The target is a transposase IS200-like domain-containing protein from Collinsella.

Target sequence: MPRCAREISLTGYYHVFDRGNSKQIIFEDDSDRYRFLSDISDRFACHDVAVLAWCLMDNHFHLMVDDPFDNLSKSMQCALTAYAKYFNGKTGRTGHLFDNRYSRVAVESDTQAVQLLDYIHLNPVKGALDSLEAYRWSSYKAYQLGYDPFDICDAAPHARYCRGFPSLLRAS

Starting minibinder sequence: MSREKYEINIFLSIAKRRYRILERQFEETAERLERARGSDPEEAEKLEKRLEFIARKMRNTAESIKRLEELKARL

Folding the sequences together gives this model.
């Protein structure tokens, strides 16, 4: 029986996205954002999944992930469950925090990966929330610095395209 | 404690916890590999690739911890 190649990305990379139920805020303050990043860090390490890029908006998030061993569904479920339990307990909220199961889209080439990096990092700029350099809650600074101060993203596979100044985003 | 030092401490805690998780995952995966080599070559090959992935993540995390400790020391 042939295996279904469409369930596995050619690169092992995926765009992961989810949002709050009814577009609700999922991060009320910075403590919530730290907790979400901690839950992602812990659960992805447990399941051999790496984050390549991330952005936290008030009511949704975007990740690019490297999932070479097909563990994304479990790691993401565990992380979102842990975060929702935390947030609902803190706020007294009941019911599902996220609108639906997270979305995932295969990234099929290095070109698509670079385009996704730009998309994720530019999300706050498109929303007129902040400048690219000023927005604290994305992996953009990791790509500028060459390391992630939050230790959330493993920029190494694509850091050569995005390291340092914005000009590296155009060198490829 | 300044905001900068507070944030560095949070991220240092996250990175150090990740390193401990990766160490445990490495040890457990290595034990599984030793058992599989004698009986399941396909499983052994998968486990070898997982060990390489885990080791790379451990090196990256160790470098991040070093940088965070250096930043903290400068504050």
């Amino acid at each position: 029986m042939p295996r279904c190649a469409r369930e596995i990305s050619l690169t092992g990379y995926y765009h992961v996205f989810d949002r709050g139920n009814s577009k609700q805020i999922i991060f009320e303050d910075d403590s919530d954002r730290y907790r979400f990043l901690s839950d992602i860090s812990d659960r992805f390490a447990c399941h051999d999944v790496a984050v390549l890029a991330w952005c936290l908006m008030d009511n949704h998030f975007h990740l690019m992930v490297d999932d070479p061993f097909d563990n994304l569904s479990k790691s993401m479920q565990c992380a979102l469950t842990a975060y929702a339990k935390y947030f609902n307990g803190k706020t007294g909220r009941t019911g599902h925090l996220f609108d639906n199961r997270y979305s995932r889209v295969a990234v099929e080439s290095d070109t698509q990966a670079v385009q996704l990096l730009d998309y994720i990092h530019l999300n706050p700029v498109k929303g007129a929330l902040d400048s690219l350099e000023a927005y604290r809650w994305s992996s953009y600074k990791a790509y500028q610095l060459g390391y992630d101060p939050f230790d959330i993203c493993d920029a190494a596979p694509h850091a050569r395209y995005c390291r340092g100044f914005p000009s590296l985003l155009r060198a490829s | 404690m300044s905001r900068e030092k507070y944030e560095i401490n949070i991220f240092l805690s996250i990175a150090k916890r990740r390193y401990r998780i990766l160490e445990r995952q490495f040890e457990e995966t290595a034990e599984r590999l030793e058992r599989a080599r004698g009986s399941d070559p396909e499983e052994a090959e998968k486990l070898e690739k997982r060990l390489e992935f885990i080791a790379r993540k451990m090196r990256n995390t160790a470098e991040s911890i070093k940088r965070l400790e250096e930043l903290k020391a400068r504050l």

All structures and binding outcomes here are computational predictions, and none has been measured.

## Step 1: F11Y and F53V

What happens when the binder takes F11Y in its first helix and F53V in its second? The pair is expected to hurt binding badly. F11 lies against target Y34 and F150, and F53 covers target D48, V49, P68 and F69. The variant has no reliable docking position, and either mutation could be responsible.

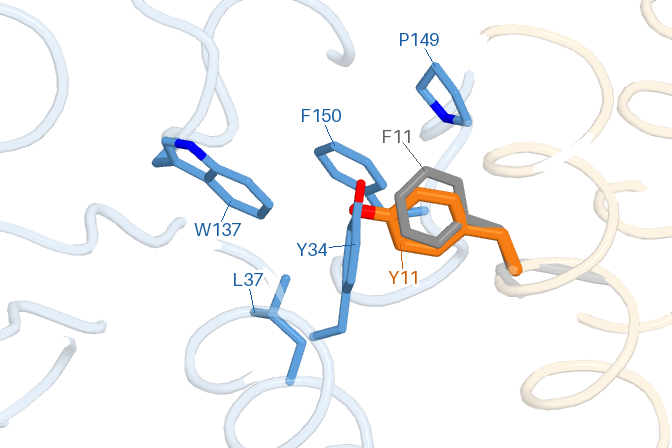
F11Y is overlaid on the parent's pose near target Y34 and F150, with the old side chain gray, the new one orange and target residues blue. In every panel, a dashed line is a polar contact in that particular model; some don't hold up in repeat predictions, and the text doesn't count them.

## Step 2: F53L

How does leucine do at binder position 53? F53L is predicted to diminish binding sharply, and no dependable complex emerges. Leucine is hydrophobic too, but it probably cannot cover the target's surface from D48 to F69 as a flat ring does.

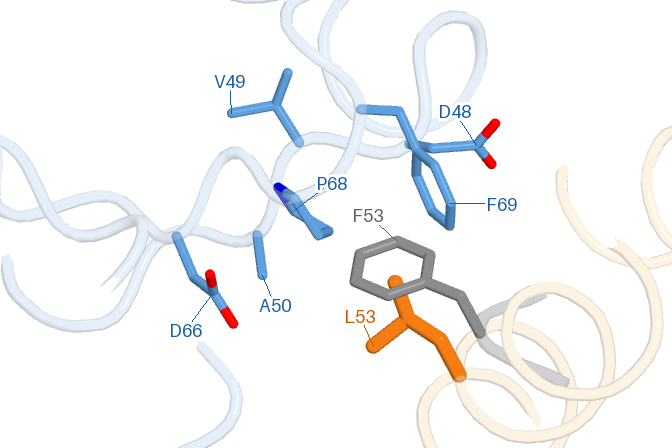
F53L is shown near target D48, V49, P68 and F69.

## Step 3: F53W

What about a larger ring there? F53W gives a better predicted binder and becomes the parent sequence. Tryptophan keeps phenylalanine's contacts, reaches target A50 and D66, and donates a hydrogen bond to D66. Binder K57 also forms a salt bridge with D66. The broader coverage seems to outweigh binder R18's lost hydrogen bonds to target S41 and the D151 backbone.

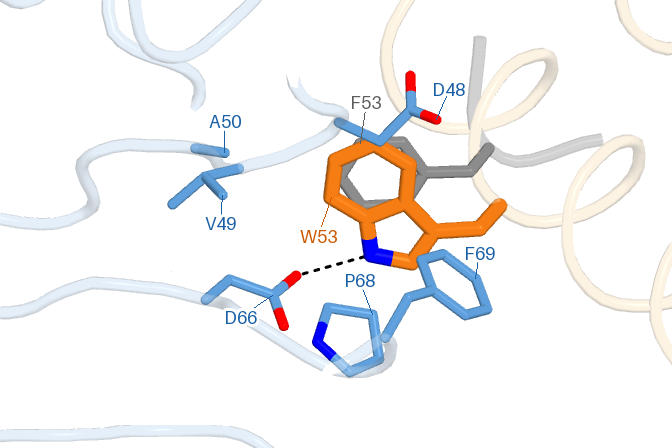
F53W is shown with target D48, V49, A50, D66, P68 and F69.

## Step 4: F11N and R17Q

Does the first helix suit two neutral amides, F11N and R17Q? Together they are expected to hurt greatly, leaving the binder without a settled placement. In the parent sequence, F11 touches target P149, while R17 hydrogen-bonds to target S38 and forms a salt bridge with D42. Losing the ring, the charge or both could explain the result.

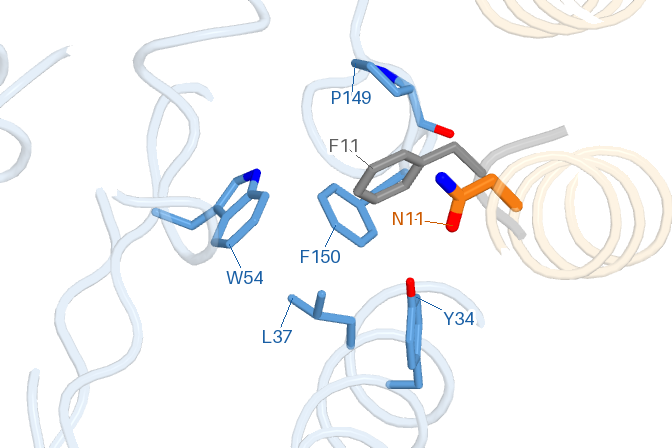
F11N is shown near target Y34, P149 and F150.

## Step 5: I10D and K49F

What follows from I10D in the first helix and K49F in the second? This is a far poorer predicted binder, with no trustworthy bound arrangement. I10 rests on target Y34, whereas K49 only grazes target F69. Replacing a hydrophobic contact with a negative charge is a plausible cause, though the two mutations cannot be separated.

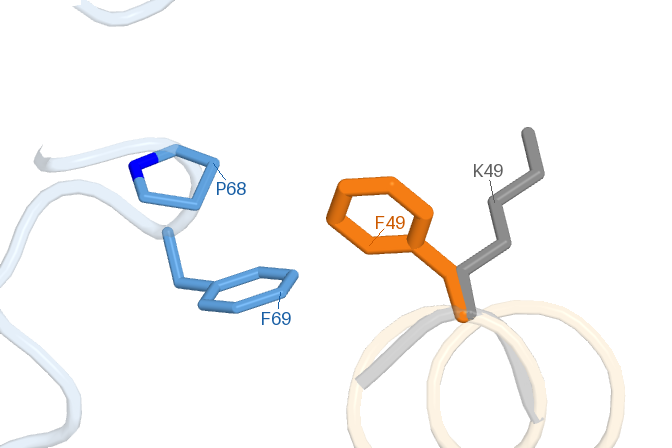
K49F is overlaid on the parent's pose beside target P68 and F69.

## Step 6: I14F

How does an aromatic ring fare at binder position 14? I14F is predicted to diminish binding steeply. Isoleucine contacts target S38 and F150, while phenylalanine meets Y34, L37 and S38. Binder R18 gains a salt bridge with target D151, but W53 loses its hold on D66. The bulkier group may shift how both helices sit.

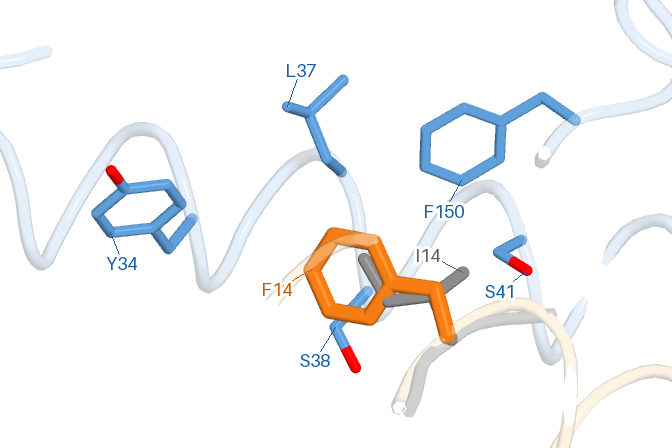
I14F is shown among target Y34, L37, S38, S41 and F150.

## Step 7: I14T and E63R

And what of I14T, paired with E63R in the second helix? The combination is expected to hurt considerably. The small, polar threonine merely brushes target S38 and S41, giving up isoleucine's contact with F150. E63 has no lasting partner, and arginine scarcely reaches target A156. Weaker packing at position 14 is a likely, though unisolated, cause.

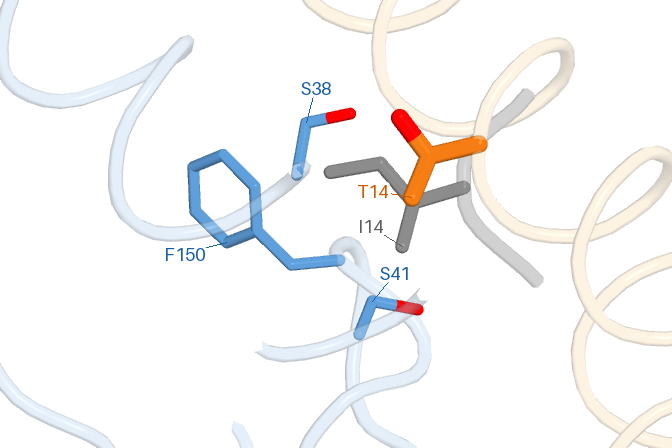
I14T is shown near target S38, S41 and F150.

## Step 8: W53K

How does a positive charge fare at binder position 53? W53K makes a much poorer predicted binder that finds no convincing fit. Lysine could in principle pair with target D48 or D66, but its thin, flexible chain presumably cannot replace tryptophan's broad contact with V49, A50, P68 and F69.

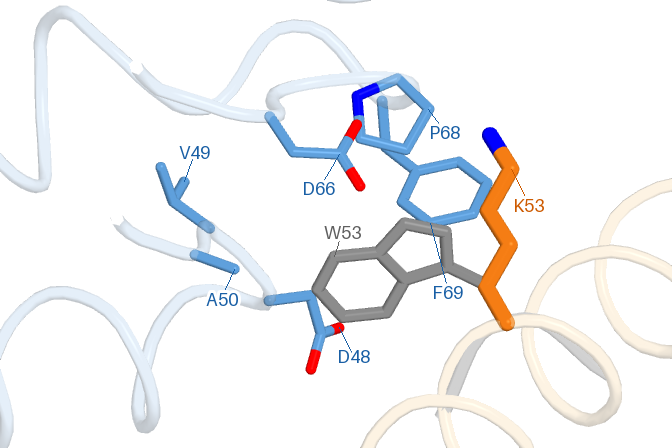
W53K is overlaid on the parent's pose near target D48, D66, P68 and F69.

## Step 9: L68F

What does L68F do, near the end of the second helix? It is predicted to boost binding and joins the parent sequence. Leucine touches target Y147 and P149, while phenylalanine lies against Y147 and D148. A flat ring may suit the tyrosine on this loop better. Elsewhere, binder R3 comes to rest on target R136, and W53 loses packing against D66 while keeping the hydrogen bond.

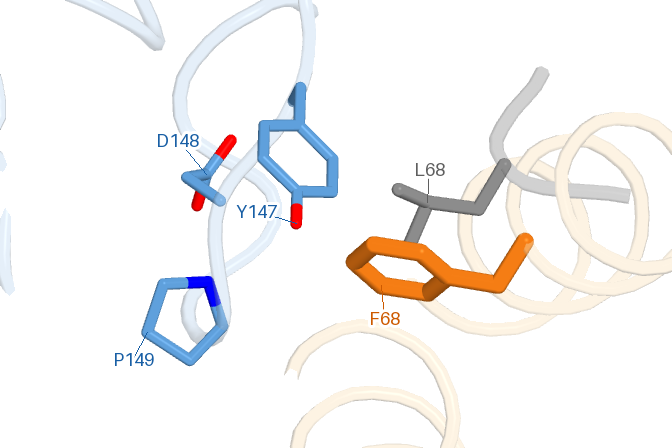
L68F is shown beside target Y147, D148 and P149.

## Step 10: F11Y and D40S

How does F11Y fare with D40S, in the binder's connecting loop? The result is a far poorer predicted binder. F11 now contacts target Y34, Y147, D148 and P149, whereas this tyrosine holds only P149 and F150. Neither residue at position 40 steadily touches the target. The shifted ring may matter, but so might a change in the loop.

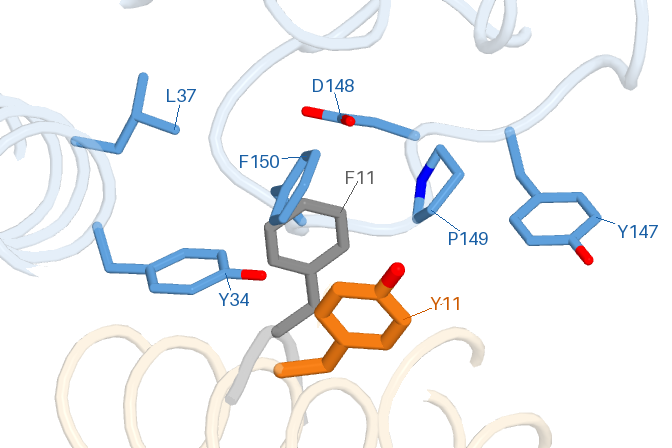
F11Y is shown with target Y34, Y147, D148, P149 and F150.

## Step 11: T61V

What if binder T61, in the second helix, becomes the similarly shaped valine? T61V is expected to hurt severely. Threonine's hydroxyl hydrogen-bonds to target D151, while valine has a methyl in its place and hardly makes contact. Binder R67 also loses a hydrogen bond to the target's G146 backbone, and F68 leaves D148. The hydroxyl appears to anchor this stretch of helix.

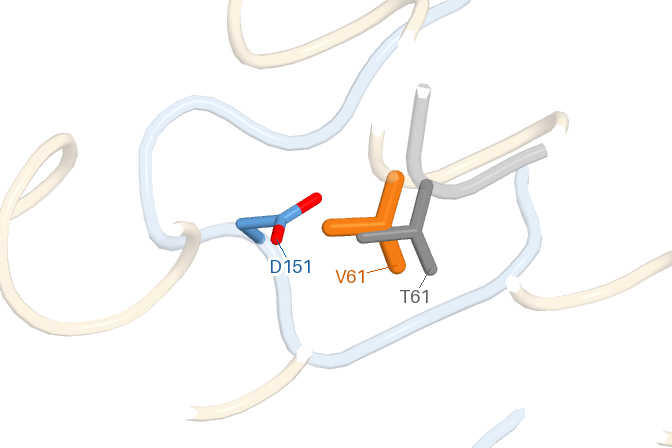
T61V is shown next to target D151.

## Step 12: W53I

How does a branched side chain do at binder position 53? W53I is predicted to diminish binding heavily, with no credible docked structure. Isoleucine can neither donate tryptophan's hydrogen bond to target D66 nor match its spread across V49, P68 and F69. As with leucine, hydrophobicity alone seems insufficient.

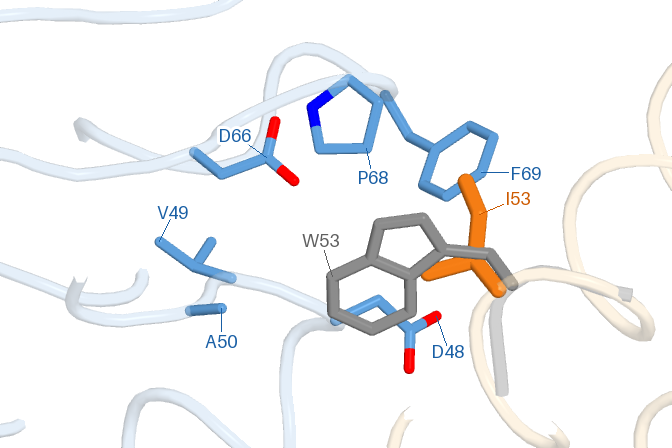
W53I is overlaid on the parent's pose near target V49, D66, P68 and F69.

## Step 13: I21S

What is the effect of I21S in the first helix? It yields a much poorer predicted binder whose placement is uncertain. Isoleucine sits against D42, A45 and C46 on a target helix. Serine, short and polar, probably leaves that largely nonpolar patch uncovered.

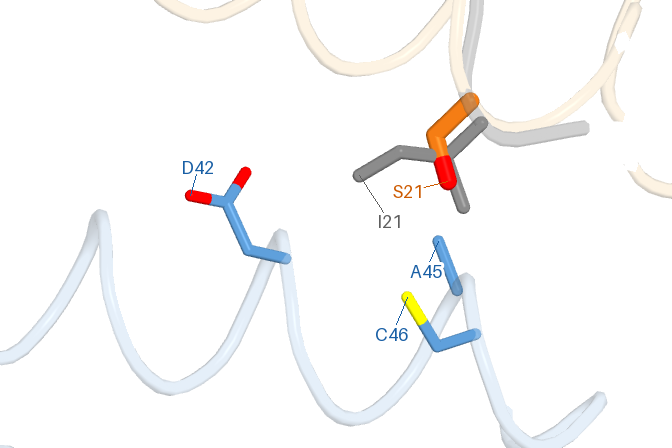
I21S is shown against target D42, A45 and C46.

## Step 14: F11Y and R56G

What happens when F11Y comes with R56G in the second helix? This pair is expected to help, and both mutations enter the parent sequence. Tyrosine keeps phenylalanine's contacts with target Y34, Y147, D148 and P149, and position 56 has no steady partner before or after. Binder E7 loses its salt bridge with target R136, and F68 slips off D148. These contacts do not explain the gain. Since F11Y fares badly with D40S on the same parent, the accompanying mutation evidently matters, but neither change here can be credited alone.

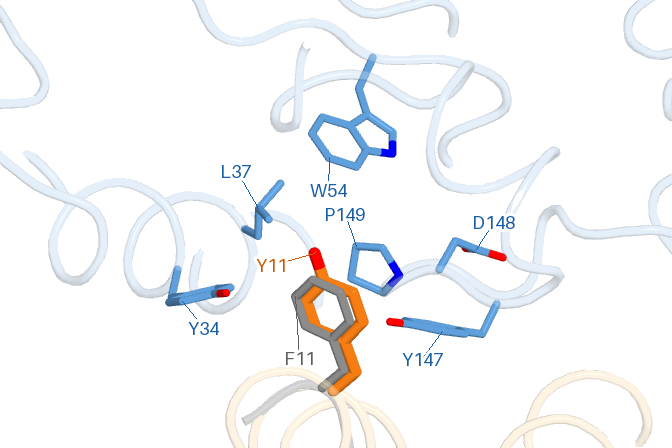
F11Y is shown with target Y34, Y147, D148 and P149.

## Step 15: E7L

What does leucine do at position 7, early in the binder's first helix? E7L is predicted to diminish binding greatly, and no well-defined complex remains. Glutamate nestles against target Y34 and Y147 and hydrogen-bonds to both. Leucine cannot accept those bonds, which probably help fix the helix in place.

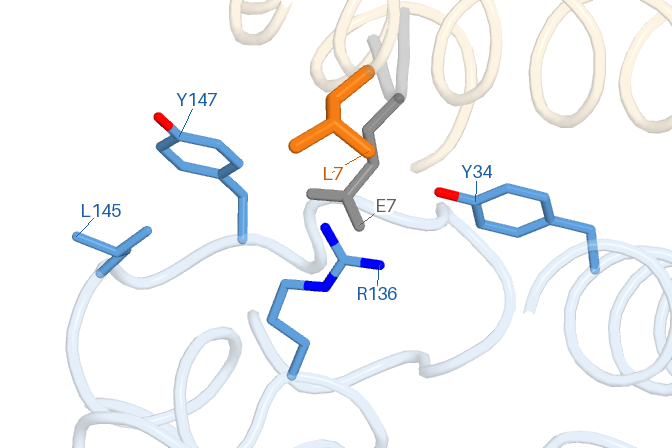
E7L is shown near target Y34, R136 and Y147.

## What this target wants

The best design comes from step 14. It carries F11Y, F53W, R56G and L68F, and is a far better predicted binder than the starting sequence.

Final sequence: MSREKYEINIYLSIAKRRYRILERQFEETAERLERARGSDPEEAEKLEKRLEWIAGKMRNTAESIKRFEELKARL

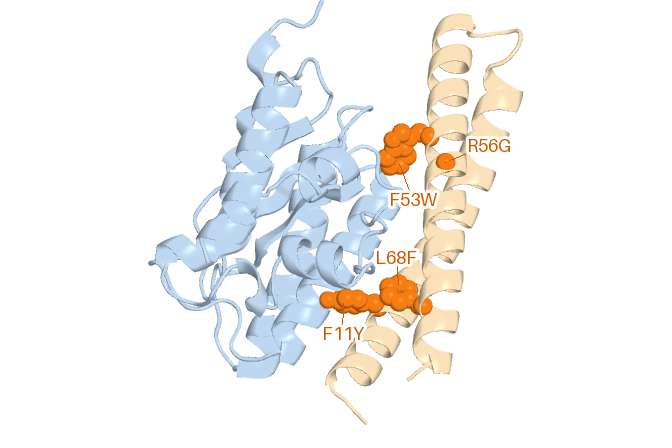
The final complex shows the target in pale blue and the binder in pale orange, with side chains that differ from the start as orange spheres.

The predictions favor a large aromatic at binder position 53, covering target D48, V49, A50, P68 and F69. Tryptophan does best of those tried, although its hydrogen bond to D66 is absent from the final model. They also favor phenylalanine over leucine at 68, against target Y147. Every leading design keeps a ring at 11, with no clear verdict between phenylalanine and tyrosine.

Along the target helix from Y34 to C46, the models favor isoleucine at binder positions 14 and 21 and, less certainly, at 10. They also favor specific polar partners: binder E7 for target Y34 and Y147, and binder T61 for target D151. The final model adds salt bridges from binder R17 to target D42, R50 to D48, and both R18 and K57 to D151, though none is tested by a single mutation.

The changes to avoid, on these predictions, are aliphatic or lysine side chains at 53, a bulky ring at 14, a small polar residue at 21, and hydrophobic replacements for the hydrogen-bonding groups at 7 and 61.